# Stepwise replacements in a minibinder against the exodeoxyribonuclease 7 small subunit

Target, the exodeoxyribonuclease 7 small subunit from Carnobacteriaceae: MMTKQEKSFEESLQALEVIVKQLEQGDVPLEDALNKFKEGIEISAHCNEILVKAEETVSKMMIKDSEKGE

Starting minibinder, 79 residues: GEEEEEEERRKRLKKVAKRIKKKWEGLPSEEALEEQEEQVEEAAGSGESEALIKILRLKRRLQRTRRRFVRVLARIISQ

The site is a long helical surface where the target's nonpolar residues, including Phe9, Leu34, Phe37, Ile41 and Leu51, lie among polar and charged ones. The binder's helix 3 runs along it, while helix 1 covers the stretch from target Leu30 to Ile41.

The structures are predicted, and every binding verdict is computed from them, not measured. Each variant is built on and compared with the parent sequence, the best design so far. Replacements always refer to the binder.

## Variant 1: p.Leu13Arg + p.Arg68Lys

Binder Leu13, in helix 1, rests against target Leu34 and Phe37. Arg68, in helix 3, touches target Val20 and forms a salt bridge with Glu24. The pair of replacements renders the binder far less potent in predicted binding.

Arg13 meets target Leu30 instead, and Lys68 keeps Val20 without the salt bridge. Losing nonpolar cover over target Leu34 and Phe37 is a plausible cost, though this variant cannot separate the two changes.

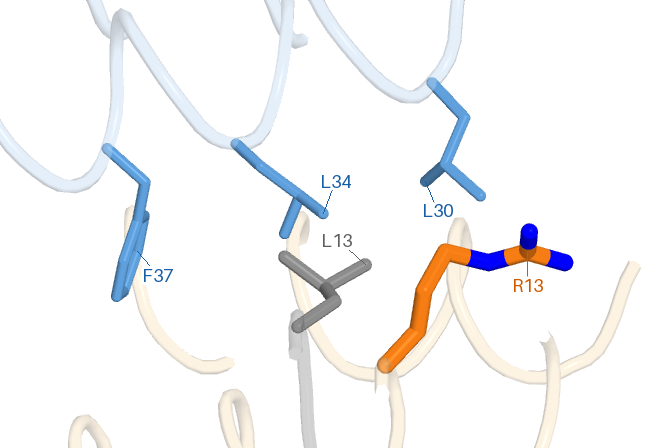
p.Leu13Arg beside target Leu30, Leu34 and Phe37, with the old side chain gray, the new one orange and target residues blue. Dashes in these pictures mark polar contacts in a single prediction; the discussion ignores those that don't recur across predictions.

## Variant 2: p.Val16Leu + p.Leu62Ile + p.Phe69Leu

In helix 1, Val16 only grazes target Ile41. In helix 3, Leu62 contacts target Phe9, Cys47 and Asn48, and Phe69 covers target Leu16, Val20, Phe37 and Gly40. Here the combination raises predicted binding and becomes the parent sequence.

Binder Leu16 reaches target Phe37 and Ile41, Ile62 meets target Phe9, Leu13 and Cys47, and Leu69 retains target Val20 and Phe37. The longer side chain at 16 may fill a gap, but the gain belongs to the set.

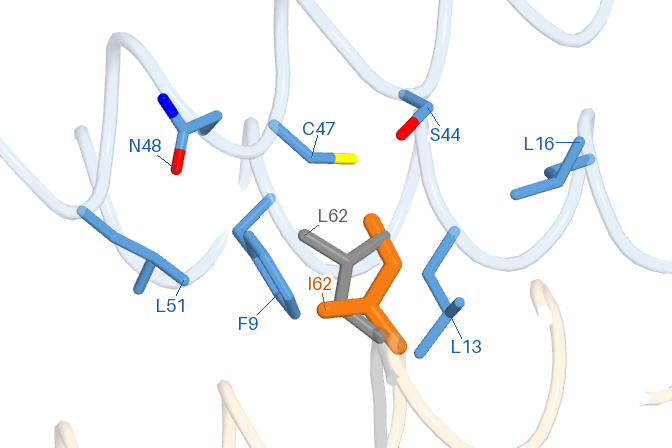
p.Leu62Ile among target Phe9, Leu13, Cys47 and Asn48.

## Variant 3: p.Lys54Asn + p.Lys59Tyr

Both helix 3 lysines form salt bridges, Lys54 with target Glu6 and Lys59 with target Glu55. Lys59 also leans on target Leu51. I'd call this pair a predicted loser for binding.

Asn54 scarcely reaches target Glu6, while Tyr59 keeps Leu51 and hydrogen-bonds to Glu55. Neutral side chains probably complement these acidic residues less well than positive ones.

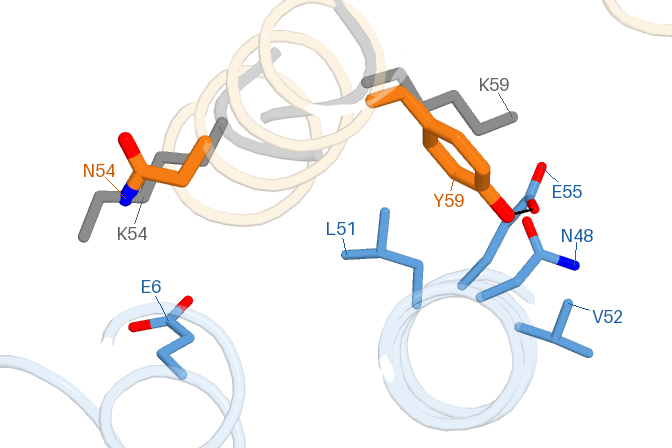
p.Lys54Asn + p.Lys59Tyr with target Glu6, Leu51 and Glu55.

## Variant 4: p.Leu58Arg + p.Arg61Asn + p.Leu73Asn

Along helix 3, Leu58 touches target Phe9 and Leu51, Arg61 pairs with target Glu10 and lies against target Leu13, and Leu73 meets target Phe37. With these replacements, predicted binding suffers severely.

The binder cannot be placed reliably, so there are no new contacts to read. Removing a salt bridge along with nonpolar side chains at distant points may simply take away too much.

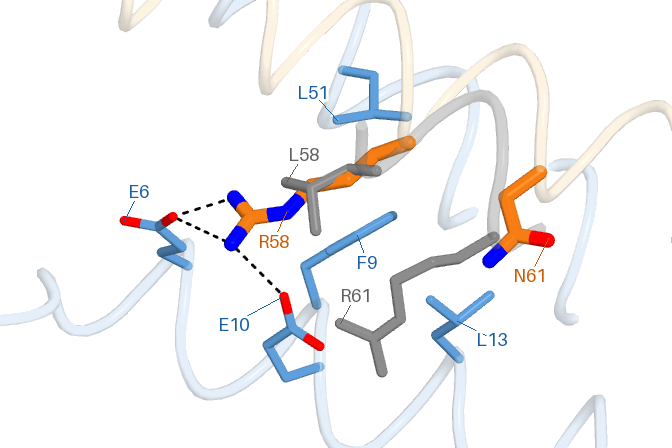
p.Leu58Arg + p.Arg61Asn with target Phe9, Glu10, Leu13 and Leu51.

## Variant 5: p.Glu6Lys + p.Glu48Lys + p.Leu69Val

Binder Glu6, in helix 1, touches target Leu30. In helix 3, Glu48 lies against target Met61 and Met62 near Asp65, and Leu69 spans target Val20 and Phe37. Evaluated together, the replacements give a much looser predicted binder than the parent sequence.

Lys6 has no stable partner, Lys48 keeps the methionines, and Val69 holds target Phe37 but loses Val20. Thinner packing at binder positions 6 and 69 could account for the drop, although neither is tested alone.

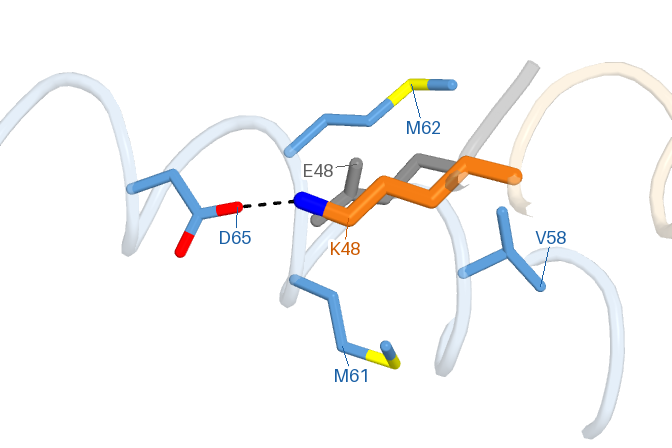
p.Glu48Lys near target Val58, Met61, Met62 and Asp65.

## Variant 6: p.Leu58Asp

Leu58, in helix 3, sits against the nonpolar target residues Phe9 and Leu51. p.Leu58Asp renders the binder more potent in the prediction, and it is carried forward.

Asp58 keeps both neighbours and brings its negative charge close to target Glu10. Elsewhere, binder Lys23 gains target Ile41, while Ile62 loses target Phe9 and Thr65 loses target Leu13. These contacts do not explain the improvement, since nearby like charges would ordinarily be a cost.

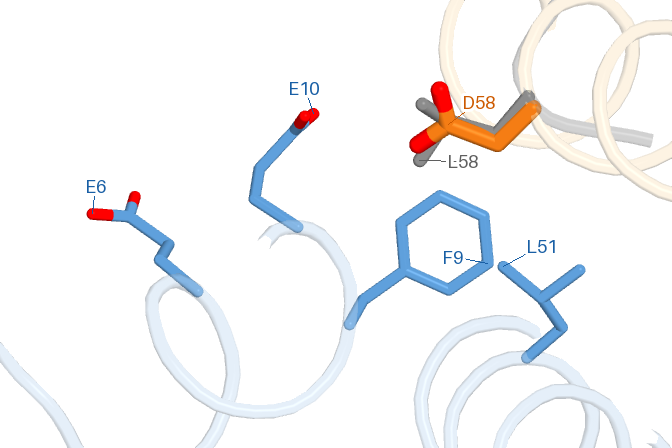
p.Leu58Asp with target Glu6, Phe9, Glu10 and Leu51.

## Variant 7: p.Glu48Leu

Binder Glu48 contacts target Met61 and Met62, with the like charge of Asp65 nearby. Here p.Glu48Leu keeps predicted binding steady, and the parent sequence stays.

Leu48 touches the same methionines without the charge, while helix 1 gains some contacts and sheds others. Any repulsion from target Asp65 appears to cost little.

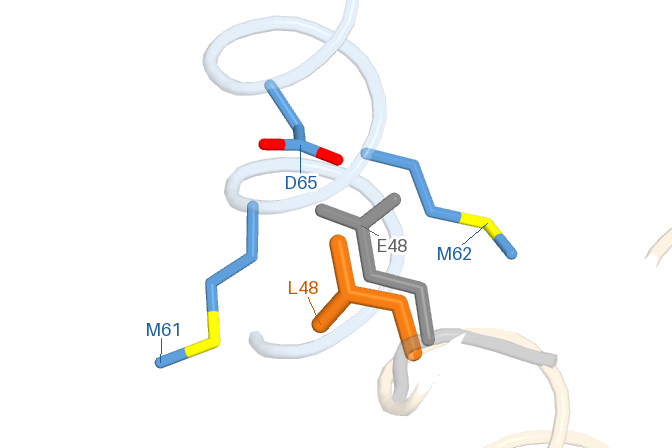
p.Glu48Leu beside target Met61, Met62 and Asp65.

## Variant 8: p.Arg66Phe

Arg66, in helix 3, makes a hydrogen bond to target Ser44. I'd call p.Arg66Phe a heavy loser for modelled binding.

Phe66 rests on the serine but cannot hydrogen-bond to its hydroxyl, and binder Glu6 and Arg10 lose target Leu30. Covering a polar group while removing its partner is a likely penalty.

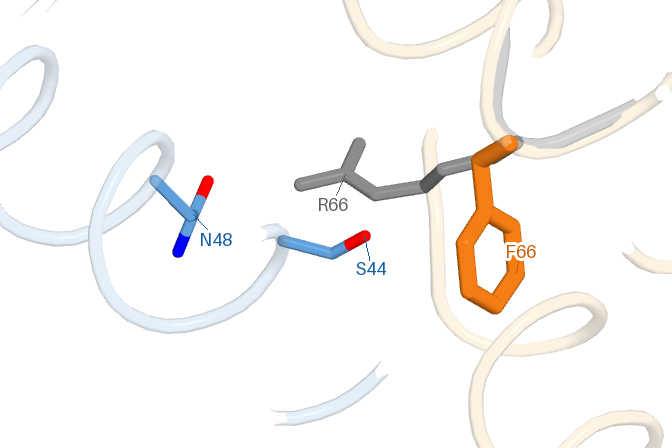
p.Arg66Phe with target Ser44 and Asn48.

## Variant 9: p.Glu48Gln

Binder Glu48, next to target Met61, Met62 and Asp65, becomes an amide of similar size. On the matter of p.Glu48Gln, predicted binding is essentially unaffected, and the replacement is not kept.

Gln48 hydrogen-bonds to target Asp65 and retains Met62, though not Met61. A new hydrogen bond need not bring a gain, perhaps because water serves about as well at this end of the interface.

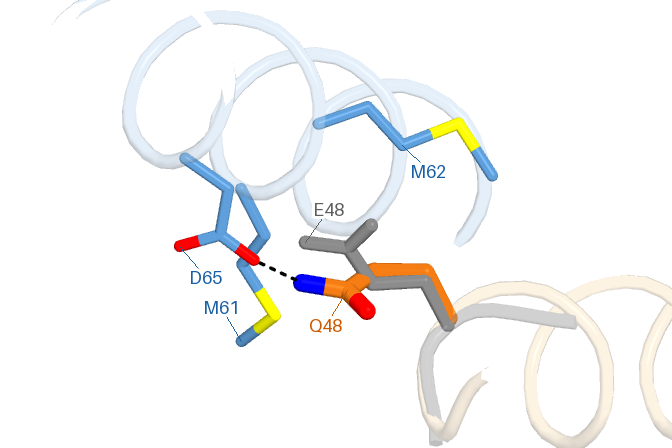
p.Glu48Gln near target Met61, Met62 and Asp65.

## Variant 10: p.Arg12Glu + p.Leu73Val

Arg12, in helix 1, pairs with target Glu31 and touches Leu34, but lies near the target's positive Lys38. Leu73, in helix 3, contacts target Phe37. The result of this pair is a tighter predicted binder, which becomes the parent sequence.

Glu12 keeps target Leu34 and forms a salt bridge with Lys38, and Val73 still reaches Phe37. Binder Ala17 and Ile20 gain target Phe37 and Trp24 gains target Ile41, while binder Arg9 and Lys23 lose contacts. The charge reversal may help reseat helix 1, and the smaller valine may make room, so neither earns sole credit.

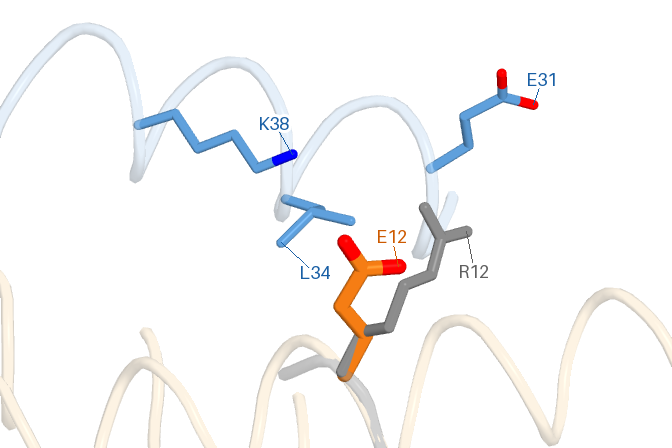
p.Arg12Glu with target Glu31, Leu34 and Lys38.

## Variant 11: p.Lys59Arg

Binder Lys59 lies along target Leu51 and pairs with Glu55. p.Lys59Arg renders the binder neither more nor less potent in the prediction, so lysine stays.

Arg59 preserves both interactions and adds a hydrogen bond to target Asn48. Either long, positive side chain seems to supply what this spot needs.

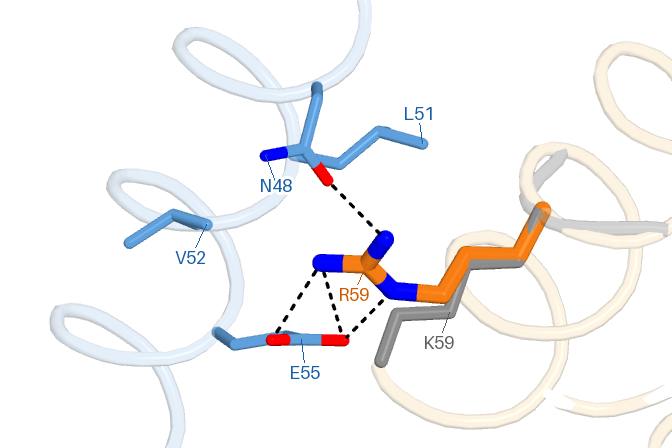
p.Lys59Arg beside target Asn48, Leu51 and Glu55.

## Variant 12: p.Arg66Tyr

Binder Arg66, the hydrogen-bond partner of target Ser44, becomes an aromatic residue bearing a hydroxyl. Here p.Arg66Tyr sharply lowers predicted binding.

Tyr66 presses against the serine with no hydrogen bond, and binder Trp24 loses target Ile41 and Ser44. The rigid ring probably cannot place its polar group where flexible arginine can.

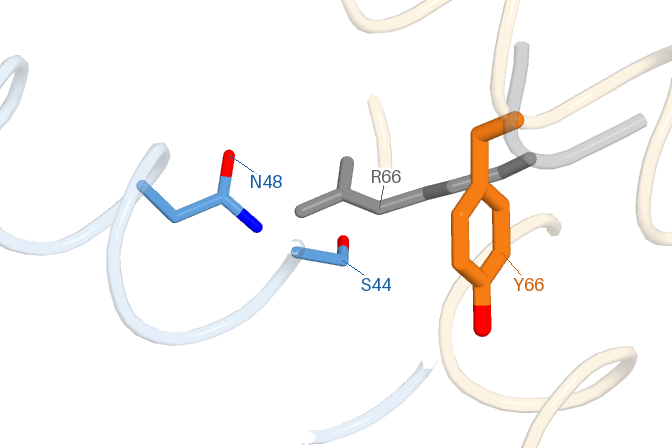
p.Arg66Tyr near target Ser44 and Asn48.

## Variant 13: p.Arg68Lys

Binder Arg68 touches target Val20 and forms a salt bridge with Glu24. I'd call p.Arg68Lys neutral for predicted binding, and the parent sequence is unchanged.

Lys68 only brushes target Val20 and loses the salt bridge, which therefore looks dispensable. This points to p.Leu13Arg as the main cost in variant 1, although the parent sequence has changed since then.

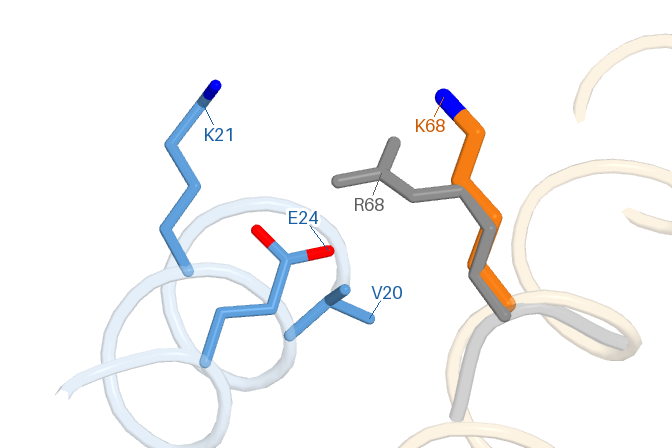
p.Arg68Lys with target Val20, Lys21 and Glu24.

## Variant 14: p.Leu16Phe + p.Leu52Lys + p.Ile55Leu

Binder Leu16 nestles among target Phe37, Lys38 and Ile41. In helix 3, Leu52 grazes target Val58, and Ile55 contacts target Ala54, Glu55 and Val58. With this trio under evaluation, the predicted result is a far looser binder than the parent sequence.

Phe16 retains only target Ile41, and binder Glu6, Arg10 and Glu12 lose packing against target Leu30 or Leu34. Lys52 meets target Val58, and Leu55 keeps the same partners. The losses cluster in helix 1, suggesting that the bulky ring displaces it, though no variant isolates this.

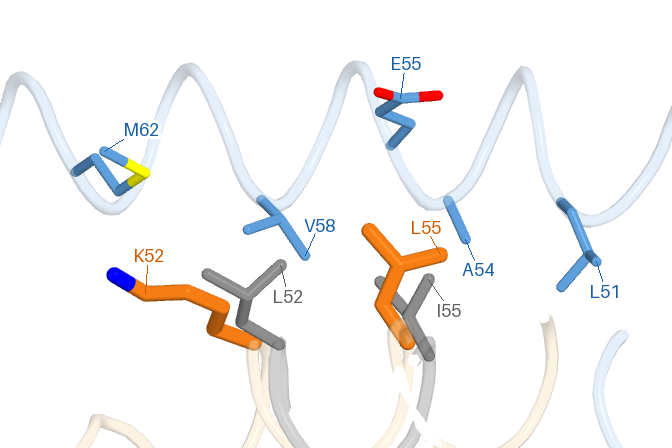
p.Leu52Lys + p.Ile55Leu beside target Ala54, Glu55 and Val58.

## Variant 15: p.Ala17Ile

Ala17, in helix 1, touches target Phe37. Evaluating p.Ala17Ile gives a binder predicted to be about as tight as the parent sequence, which is retained.

Ile17 meets the same ring and finds no further partner. The extra bulk appears to be tolerated without filling any useful space.

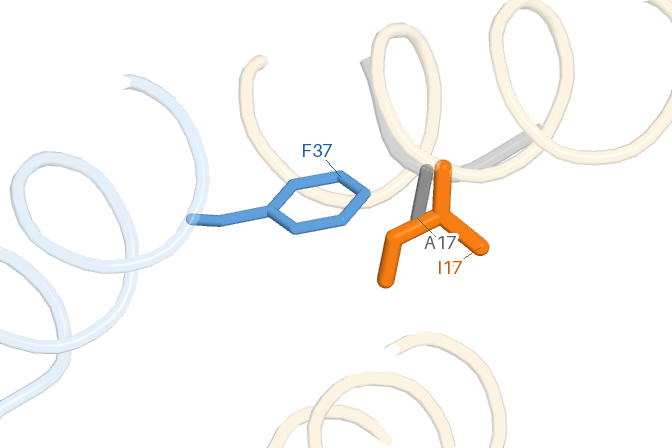
p.Ala17Ile next to target Phe37.

## Variant 16: p.Arg66Leu

Binder Arg66, hydrogen-bonded to target Ser44, now becomes a smaller aliphatic residue. p.Arg66Leu renders the binder much less potent in modelled binding.

Leu66 merely touches the serine, while binder Glu6 loses target Leu30 and Glu12 loses target Leu34 and Lys38. Because leucine fares poorly like both aromatic residues, losing arginine's hydrogen bond or charge is a likelier cause than ring bulk.

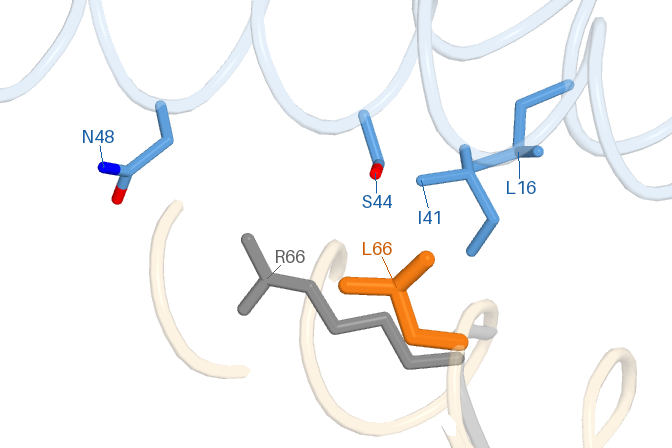
p.Arg66Leu among target Leu16, Ile41, Ser44 and Asn48.

## The final design

The best design overall is variant 10: GEEEEEEERRKELKKLAKRIKKKWEGLPSEEALEEQEEQVEEAAGSGESEALIKILRDKRRIQRTRRRLVRVVARIISQ

It carries p.Arg12Glu + p.Val16Leu + p.Leu58Asp + p.Leu62Ile + p.Phe69Leu + p.Leu73Val. Its interface is modelled with confidence, and its predicted binding is far better than that of the starting design.

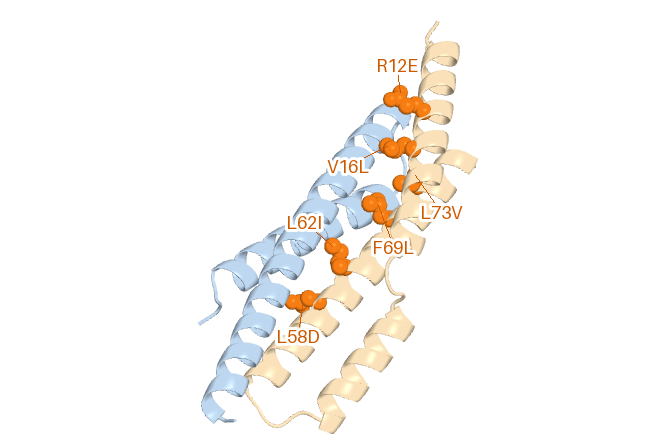
The final complex, with the target pale blue, the binder pale orange and side chains that differ from the start as orange spheres.

## What this target wants from a binder

The predictions favor aliphatic side chains around target Phe37, supplied by binder Leu13, Leu16, Ala17, Ile20, Leu69 and Val73, with Trp24 against target Ile41 and Ser44. Their clearest preference is for binder Arg66, hydrogen-bonded to target Ser44. They also favor aspartate over leucine at binder position 58, for reasons the contacts leave unclear.

The favored design matches charges too: binder Glu12 with target Lys38, Arg61 with target Glu10, and lysine or arginine at 59 with target Glu55. Support for these pairings comes from combined replacements and is less certain. Binder positions 17, 48 and 68 tolerate the single replacements tried, without predicted gain.

Above all, the predictions argue against aromatic or aliphatic residues at binder position 66. More tentatively, they disfavor arginine at 13, a bulky ring at 16, valine at 69, and removing the positive charges at 54, 59 and 61.